Variants of a minibinder against a phage nuclease domain protein

Target, a Phage-Barnase-EndoU-ColicinE5/D-RelE like nuclease 3 domain-containing protein from Caudoviricetes: MGKTFYSKRRTTCKSRQKKKHINQMSTQELLHCKNLLQYSLIINDKFILTKHTKDKLKTFLNLGKLKGMIYSDSFNLDNIIEYNETVLGENTYKRVLVRHPEIVTVENQVCYQYCVIEIQTGKIITVYYNKTHDSHKTLDLSYYDESLKIIKR

Starting binder, 74 residues: MIETKSFERNGVTYTFTLDGGIVISVSVDDPDPDAARKQKDELESAFKRLRGRNKKISDEDLDIILDVFVEFYQ

Predicted complex (target, then binder):
């Protein structure tokens, strides 16, 4: 049983993806993403590594520290990087890209680990690495949808 | 010990019955009886898995679950 939400809207049989970057989010939207992550842990009990994610790992991924960060009252909202919605058939999957709190060394480089967490399933569906001192000063916002409503009031 | 905890969101009252911190039932007081039944079914499905694992649920956890659920149901 992988479906915990009712989000039926008959739109298309094709997948559709919309995403919003932290630079386009209000503080309230960031807090909502934190609430989505907490919801996922409560309902799913733990985060689960997919085979794809396991194949992409370059070092140990400490799920306990990820969980601890998400429940922390001092959770740094800058660790929420992106919110994504993907519609597959009758289901809308919500995903949050999170920077893991543990800094790791990968191929002699000090890196952050970034995890894409699917809210409904608790699955970490992919992971990637980026150097801690690397500046990503250019963001092509044309790939993002600023109008995407994260809070559905 | 059996406890009852109630929360209100958008004019709808959600009541959780807990036995030793484990949610054993949910009631939804929505003026629309079809909406009440649908919400109750979805919430009870979510808690059935947690009940099978003896997962104790705090008031804060219930608040978080309900806030997200109400949004998803909209």
């Amino acid at each position: 049983m992988g479906k915990t939400f009712y989000s039926k809207r008959r739109t298309t049989c094709k997948s559709r993806q919309k995403k919003k970057h932290i630079n386009q989010m209000s503080t309230q939207e960031l807090l909502h993403c934190k609430n989505l992550l907490q919801y996922s842990l409560i309902i799913n009990d733990k985060f689960i590594l997919t085979k794809h994610t396991k194949d992409k790992l370059k070092t140990f991924l400490n799920l306990g520290k990820l969980k601890g960060m998400i429940y922390s009252d001092s959770f740094n909202l800058d660790n929420i990087i992106e919110y994504n919605e993907t519609v597959l058939g009758e289901n809308t999957y919500k995903r949050v890209l999170v920077r893991h709190p543990e800094i790791v060394t990968v191929e002699n480089q000090v890196c952050y680990q970034y995890c894409v967490i699917e809210i409904q399933t608790g699955k970490i569906i992919t992971v990637y690495y980026n150097k801690t001192h690397d500046s990503h000063k250019t963001l092509d916002l044309s790939y993002y949808d600023e109008s995407l409503k994260i809070i559905k009031r | 010990m059996i406890e009852t905890k109630s929360f209100e969101r958008n004019g709808v009252t959600y009541t959780f019955t807990l036995d030793g911190g484990i949610v054993i039932s949910v009631s939804v007081d929505d003026p629309d009886p079809d909406a009440a039944r649908k919400q109750k079914d979805e919430l009870e499905s979510a808690f059935k898995r947690l009940r099978g694992r003896n997962k104790k649920i705090s008031d804060e956890d219930l608040d978080i679950i309900l806030d997200v659920f109400v949004e998803f149901y909209q």

The target site is largely helical. Leu36, Tyr39, Ile42 and Ile43 form a hydrophobic patch, bordered by Asp45 and by His32, Lys94 and Lys152. The binder's second helix lies across this patch, while its first helix and the following loop meet target Ile42, Ile43 and Asp45. All structures and binding outcomes described here are computed, and none is measured. Each trial mutates the best design so far, called the reference, and is compared with it.

1. I57V with F72Y scores about level with the starting design, which remains the reference. Binder residue 57 gives up a marginal contact with target Ile42, and Tyr72 rests on target Tyr39 and Lys94 as phenylalanine does. Binder Arg53 exchanges its salt bridge to target Asp45 for a hydrogen bond to the Ile43 backbone.

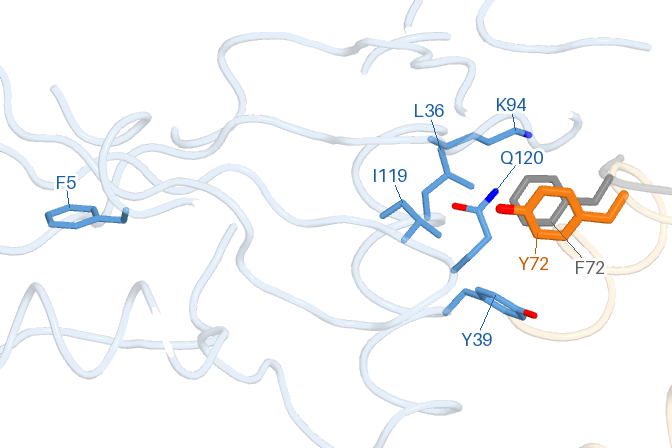
F72Y, with the old side chain in gray, the new one in orange, and target residues including Tyr39 and Lys94 in blue. These views use one predicted model apiece and draw its polar contacts as dashes; some don't hold up in repeat predictions, and the text doesn't count them.

2. K38V with E42I has little predicted effect and is not kept. Neither of these first-helix positions makes lasting contact with the target, whether charged or hydrophobic.

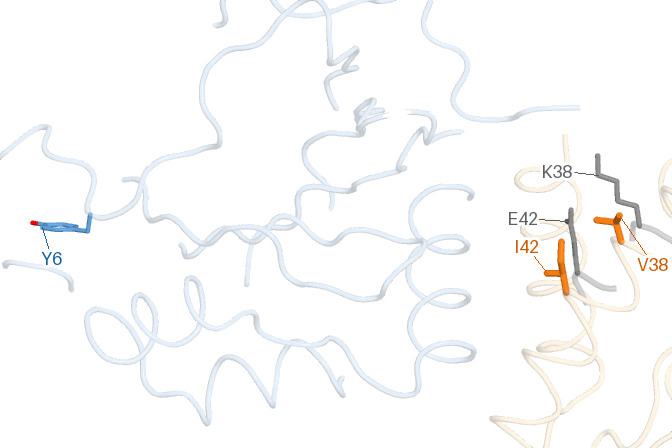
E42I and K38V, with target Tyr6.

3. The calculation is indifferent to K38M with I65F, so the reference stands. Binder residue 38 stays out of the interface. Phe65 covers target Tyr39, Ile42 and Ile43 as isoleucine does, while binder Ile64 loses contact with Tyr39. The ring seems to fit without adding anything.

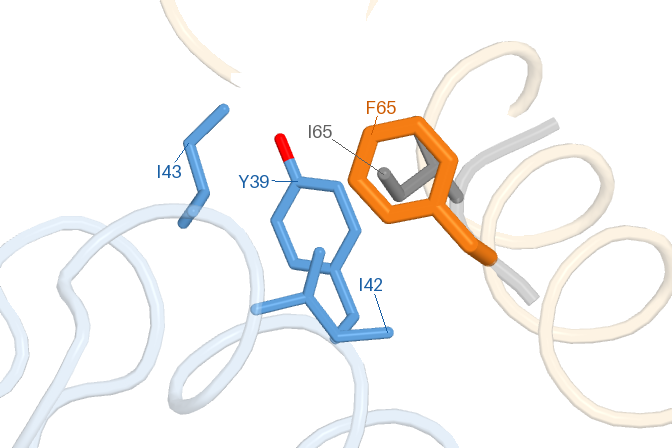
I65F, with target Tyr39, Ile42 and Ile43.

4. D61Y is expected to hurt. Binder Asp61 lies against target Ile42, and the tyrosine variant cannot be placed reliably on the target. The ring may be too bulky or the lost charge may matter, but there are no dependable new contacts to decide between these.

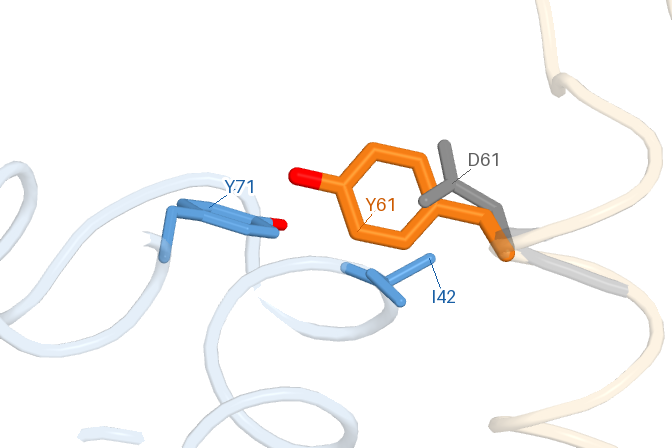
D61Y laid onto the earlier design's pose, with target Ile42 and Tyr71.

5. I57L with D61E is favored by the calculation and becomes the reference. As before, binder residue 57 grazes target Ile42 and residue 61 packs against it, but binder Arg53 gains a hydrogen bond to the Ile42 backbone. Glutamate keeps the charge with a longer reach and may let the helices settle differently, although the two mutations cannot be credited separately.

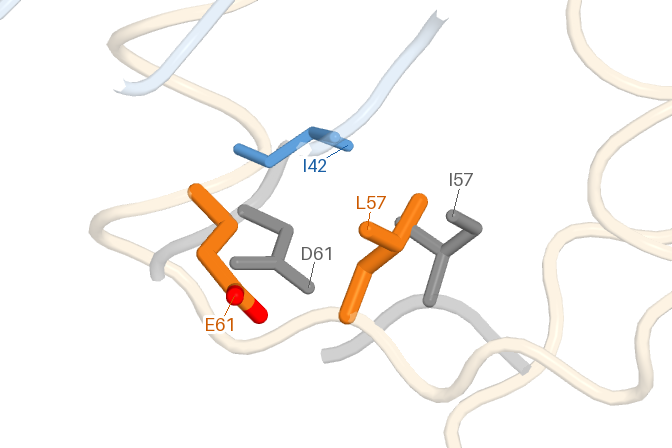
D61E and I57L, with target Ile42.

6. R49H with R53A scores far below the reference, and its binding pose is uncertain. In the reference, binder Arg49 only brushes target Ile43, whereas Arg53 bonds to the Ile42 backbone and forms a salt bridge with Asp45. An alanine side chain can do neither, which is a plausible cause, though R49H may contribute.

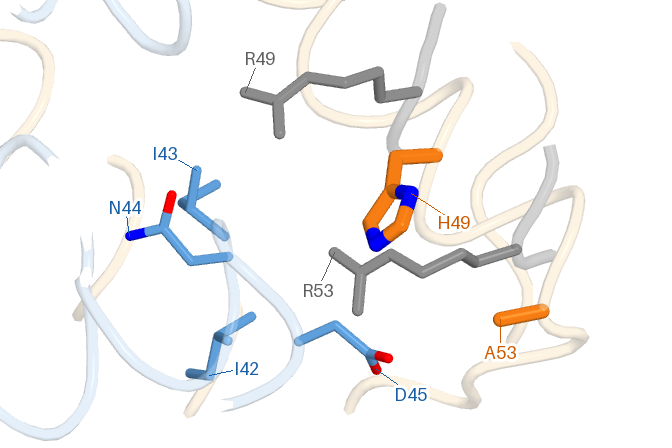
R53A and R49H, with target Ile42, Ile43, Asn44 and Asp45.

7. For F72Y with Q74W, the predicted effect is negative. Binder Phe72 touches target Tyr39, Lys94 and Gln120, of which tyrosine retains only Lys94. Binder Gln74 hydrogen-bonds to target Arg153, while tryptophan merely skims Lys152. Binder Glu71 also trades its bond to target His32 for contacts with Ile151 and the Lys152 backbone. The larger rings may unsettle this end of the binder.

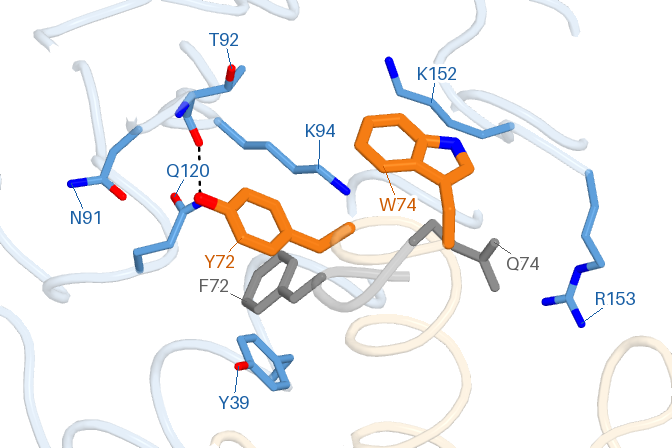
F72Y and Q74W, with target residues including Tyr39, Lys94, Lys152 and Arg153.

8. G21N with V68F is much less likely to bind, by the model. Binder loop position 21 is outside the interface in both designs. Val68 sits on target Leu36 and Tyr39, but with phenylalanine the binder shifts and residue 68 holds no stable contact, suggesting too little room for a ring.

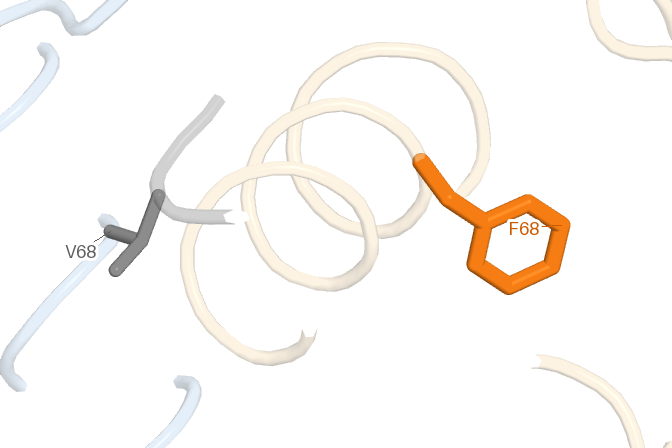
V68F, with the old binder laid onto the new pose and no target residue near enough to draw.

9. L66F with V68L is strongly disfavored by the calculation. Binder Leu68 keeps target Leu36 and Tyr39 and also reaches Ile119, but binder Leu50 comes off target Ile43. The longer side chain may prop the surfaces apart. Binder residue 66 has no persistent target contact, though phenylalanine there could disturb the binder's own packing.

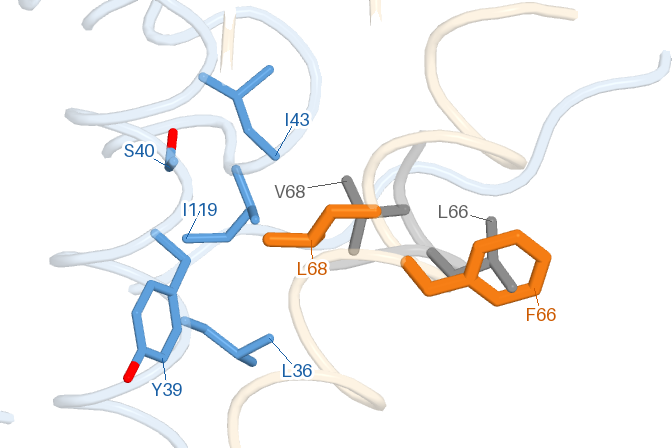
V68L and L66F, with the old binder laid onto the new pose, near target Leu36, Tyr39, Ile43 and Ile119.

10. R53W with V68A is expected to hurt greatly, and no reliable pose emerges. Tryptophan cannot reproduce the salt bridge from binder Arg53 to target Asp45, and alanine offers less surface than valine to target Leu36 and Tyr39. Either loss could be responsible.

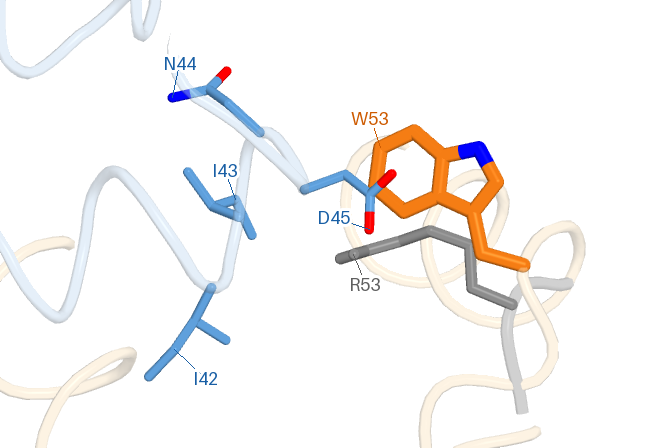
R53W, with target Ile42, Ile43, Asn44 and Asp45.

11. A46I scores above the reference and is carried forward. Binder Ala46, in the first helix, lightly touches target Ile43, and isoleucine extends that light contact to Tyr39. The gain belongs to this mutation alone and may come from filling space beside the hydrophobic patch, although such faint contacts explain it only partly.

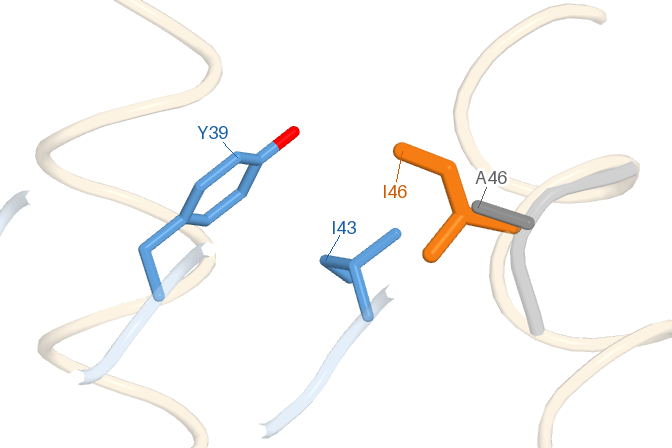
A46I, with target Tyr39 and Ile43.

12. The predicted effect of R53L with E61V is strongly negative. Binder Leu53 still touches target Asp45 but lacks arginine's hydrogen bonds to the Ile42 and Ile43 backbone, a likely cost. Val61 stays on target Ile42, and binder Ile65 loses Ile43. New packing of binder Leu50 on Ile42 and a salt bridge from binder Lys55 to Asp45 do not appear to compensate.

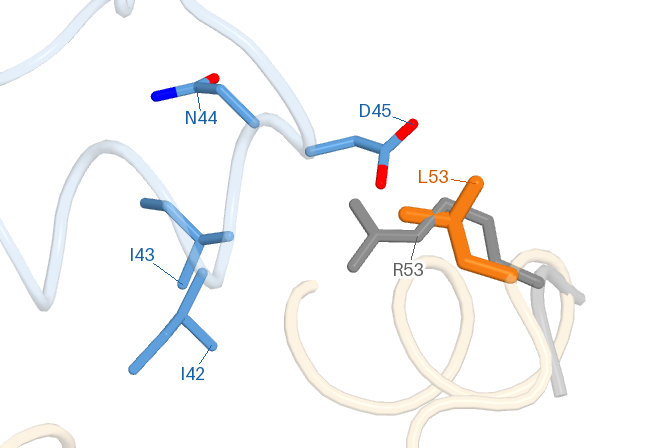
R53L, with target Ile42, Ile43, Asn44 and Asp45.

13. N10E with R53I scores far below the reference. Binder residue 10 loses only a faint contact with target Arg153. Binder Ile53, like leucine, lies against target Asp45 without the backbone hydrogen bonds, again suggesting that arginine's polar tip matters more than bulk.

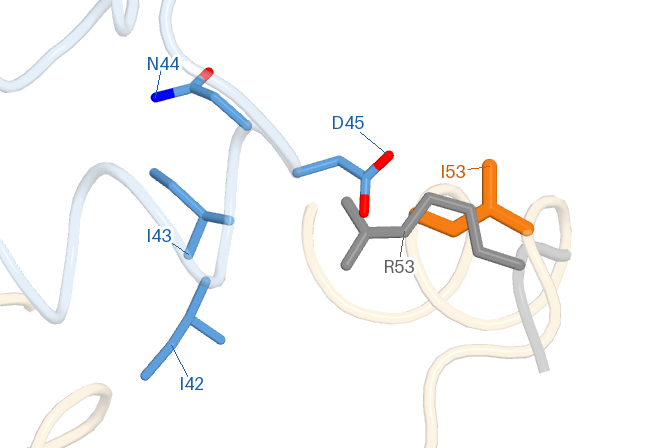
R53I, with target Ile42, Ile43, Asn44 and Asp45.

14. With I46V and L57Y, the design is far less likely to bind, by the model. Binder Val46 no longer reaches target Tyr39. Tyr57 presses more fully on target Ile42 than leucine does, and binder Arg53 loses its bond to that residue's backbone. The ring may crowd the arginine, though the shorter residue 46 may share the cost.

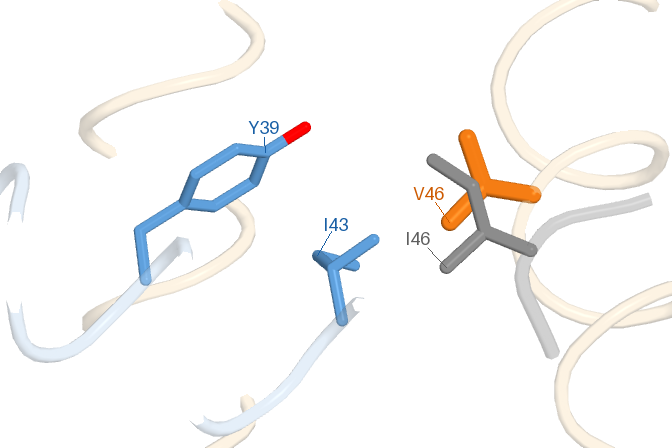
I46V, with target Tyr39 and Ile43.

15. I64V with F72A is about neutral in the calculation and is not retained. Binder Val64 preserves the contacts with target Gln38, Tyr39 and Ile42. Ala72 loses target Leu36, Tyr39 and Gln120 and scarcely reaches Lys94, while binder Glu71 gains packing on target His32. The contacts do not explain why removing the ring costs so little.

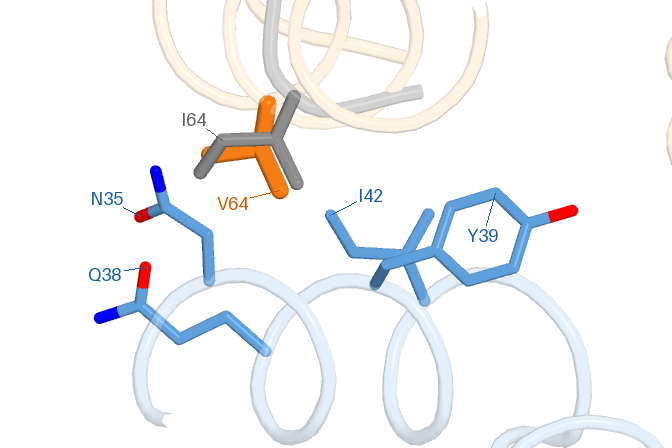
I64V, with target Asn35, Gln38, Tyr39 and Ile42.

16. I65V with E71D is expected to help and becomes the reference. Binder Val65 contacts target Tyr39 and Ile42 in place of Ile42 and Ile43. Asp71 keeps the hydrogen bond to target His32, the salt bridge to Lys94 and the contact with Lys152, and adds packing on His32 and a bond to the Lys152 backbone. Binder Leu50, Val68 and Gln74 gain contacts with target Ile42, Asn35 and Lys152, respectively. The shorter side chains may together allow a closer fit.

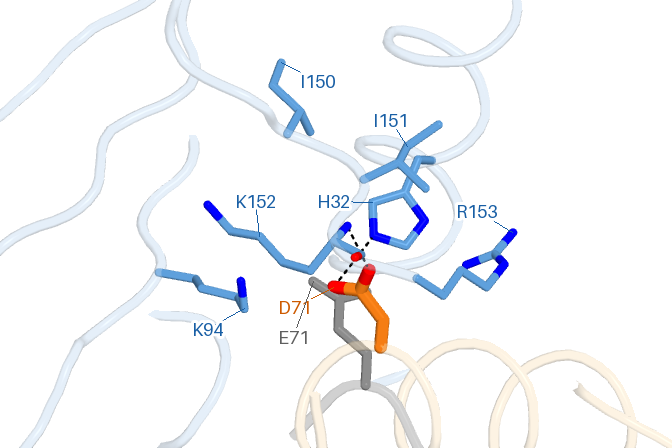
E71D, with target residues including His32, Lys94 and Lys152.

The best design overall is that of trial 16, carrying A46I, I57L, D61E, I65V and E71D. It scores far above the start, and its interface is predicted with confidence.

Final binder: MIETKSFERNGVTYTFTLDGGIVISVSVDDPDPDAARKQKDELESIFKRLRGRNKKLSDEELDIVLDVFVDFYQ

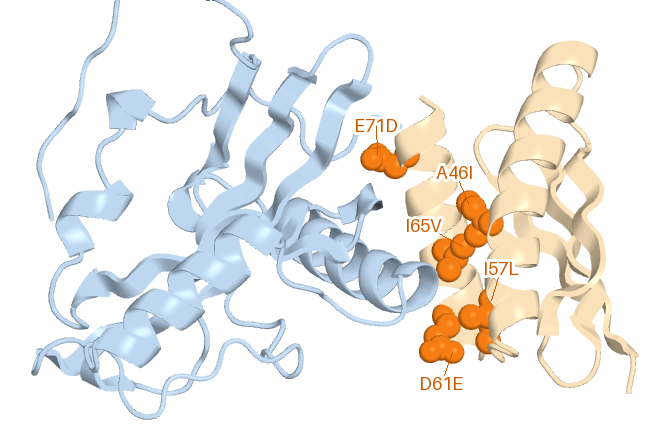
The final complex, with the target in pale blue, the binder in pale orange, and side chains that differ from the start as orange spheres.

The predictions favor a binder that covers target Leu36, Tyr39, Ile42 and Ile43 with moderately sized aliphatic side chains: Leu50, valine at 68, isoleucine at 46, and isoleucine or valine at 64 and 65. Polar groups flank this core. At one end, binder Arg53 engages target Asp45 and the Ile42 and Ile43 backbone, while Arg49 bonds to Ile43 and Asn44. At the other, an acid at binder position 71, aspartate in the best design, meets target His32, Lys94 and Lys152. Binder Leu57 and Glu61 are favored as a pair, and the ring at 72 appears dispensable despite its contacts.

The predictions disfavor tyrosine at binder position 61 and every variant that replaces Arg53 or Val68, as well as those carrying Tyr57 or Trp74. Of these, only D61Y is tested alone, so the other cautions are inferred from paired mutations.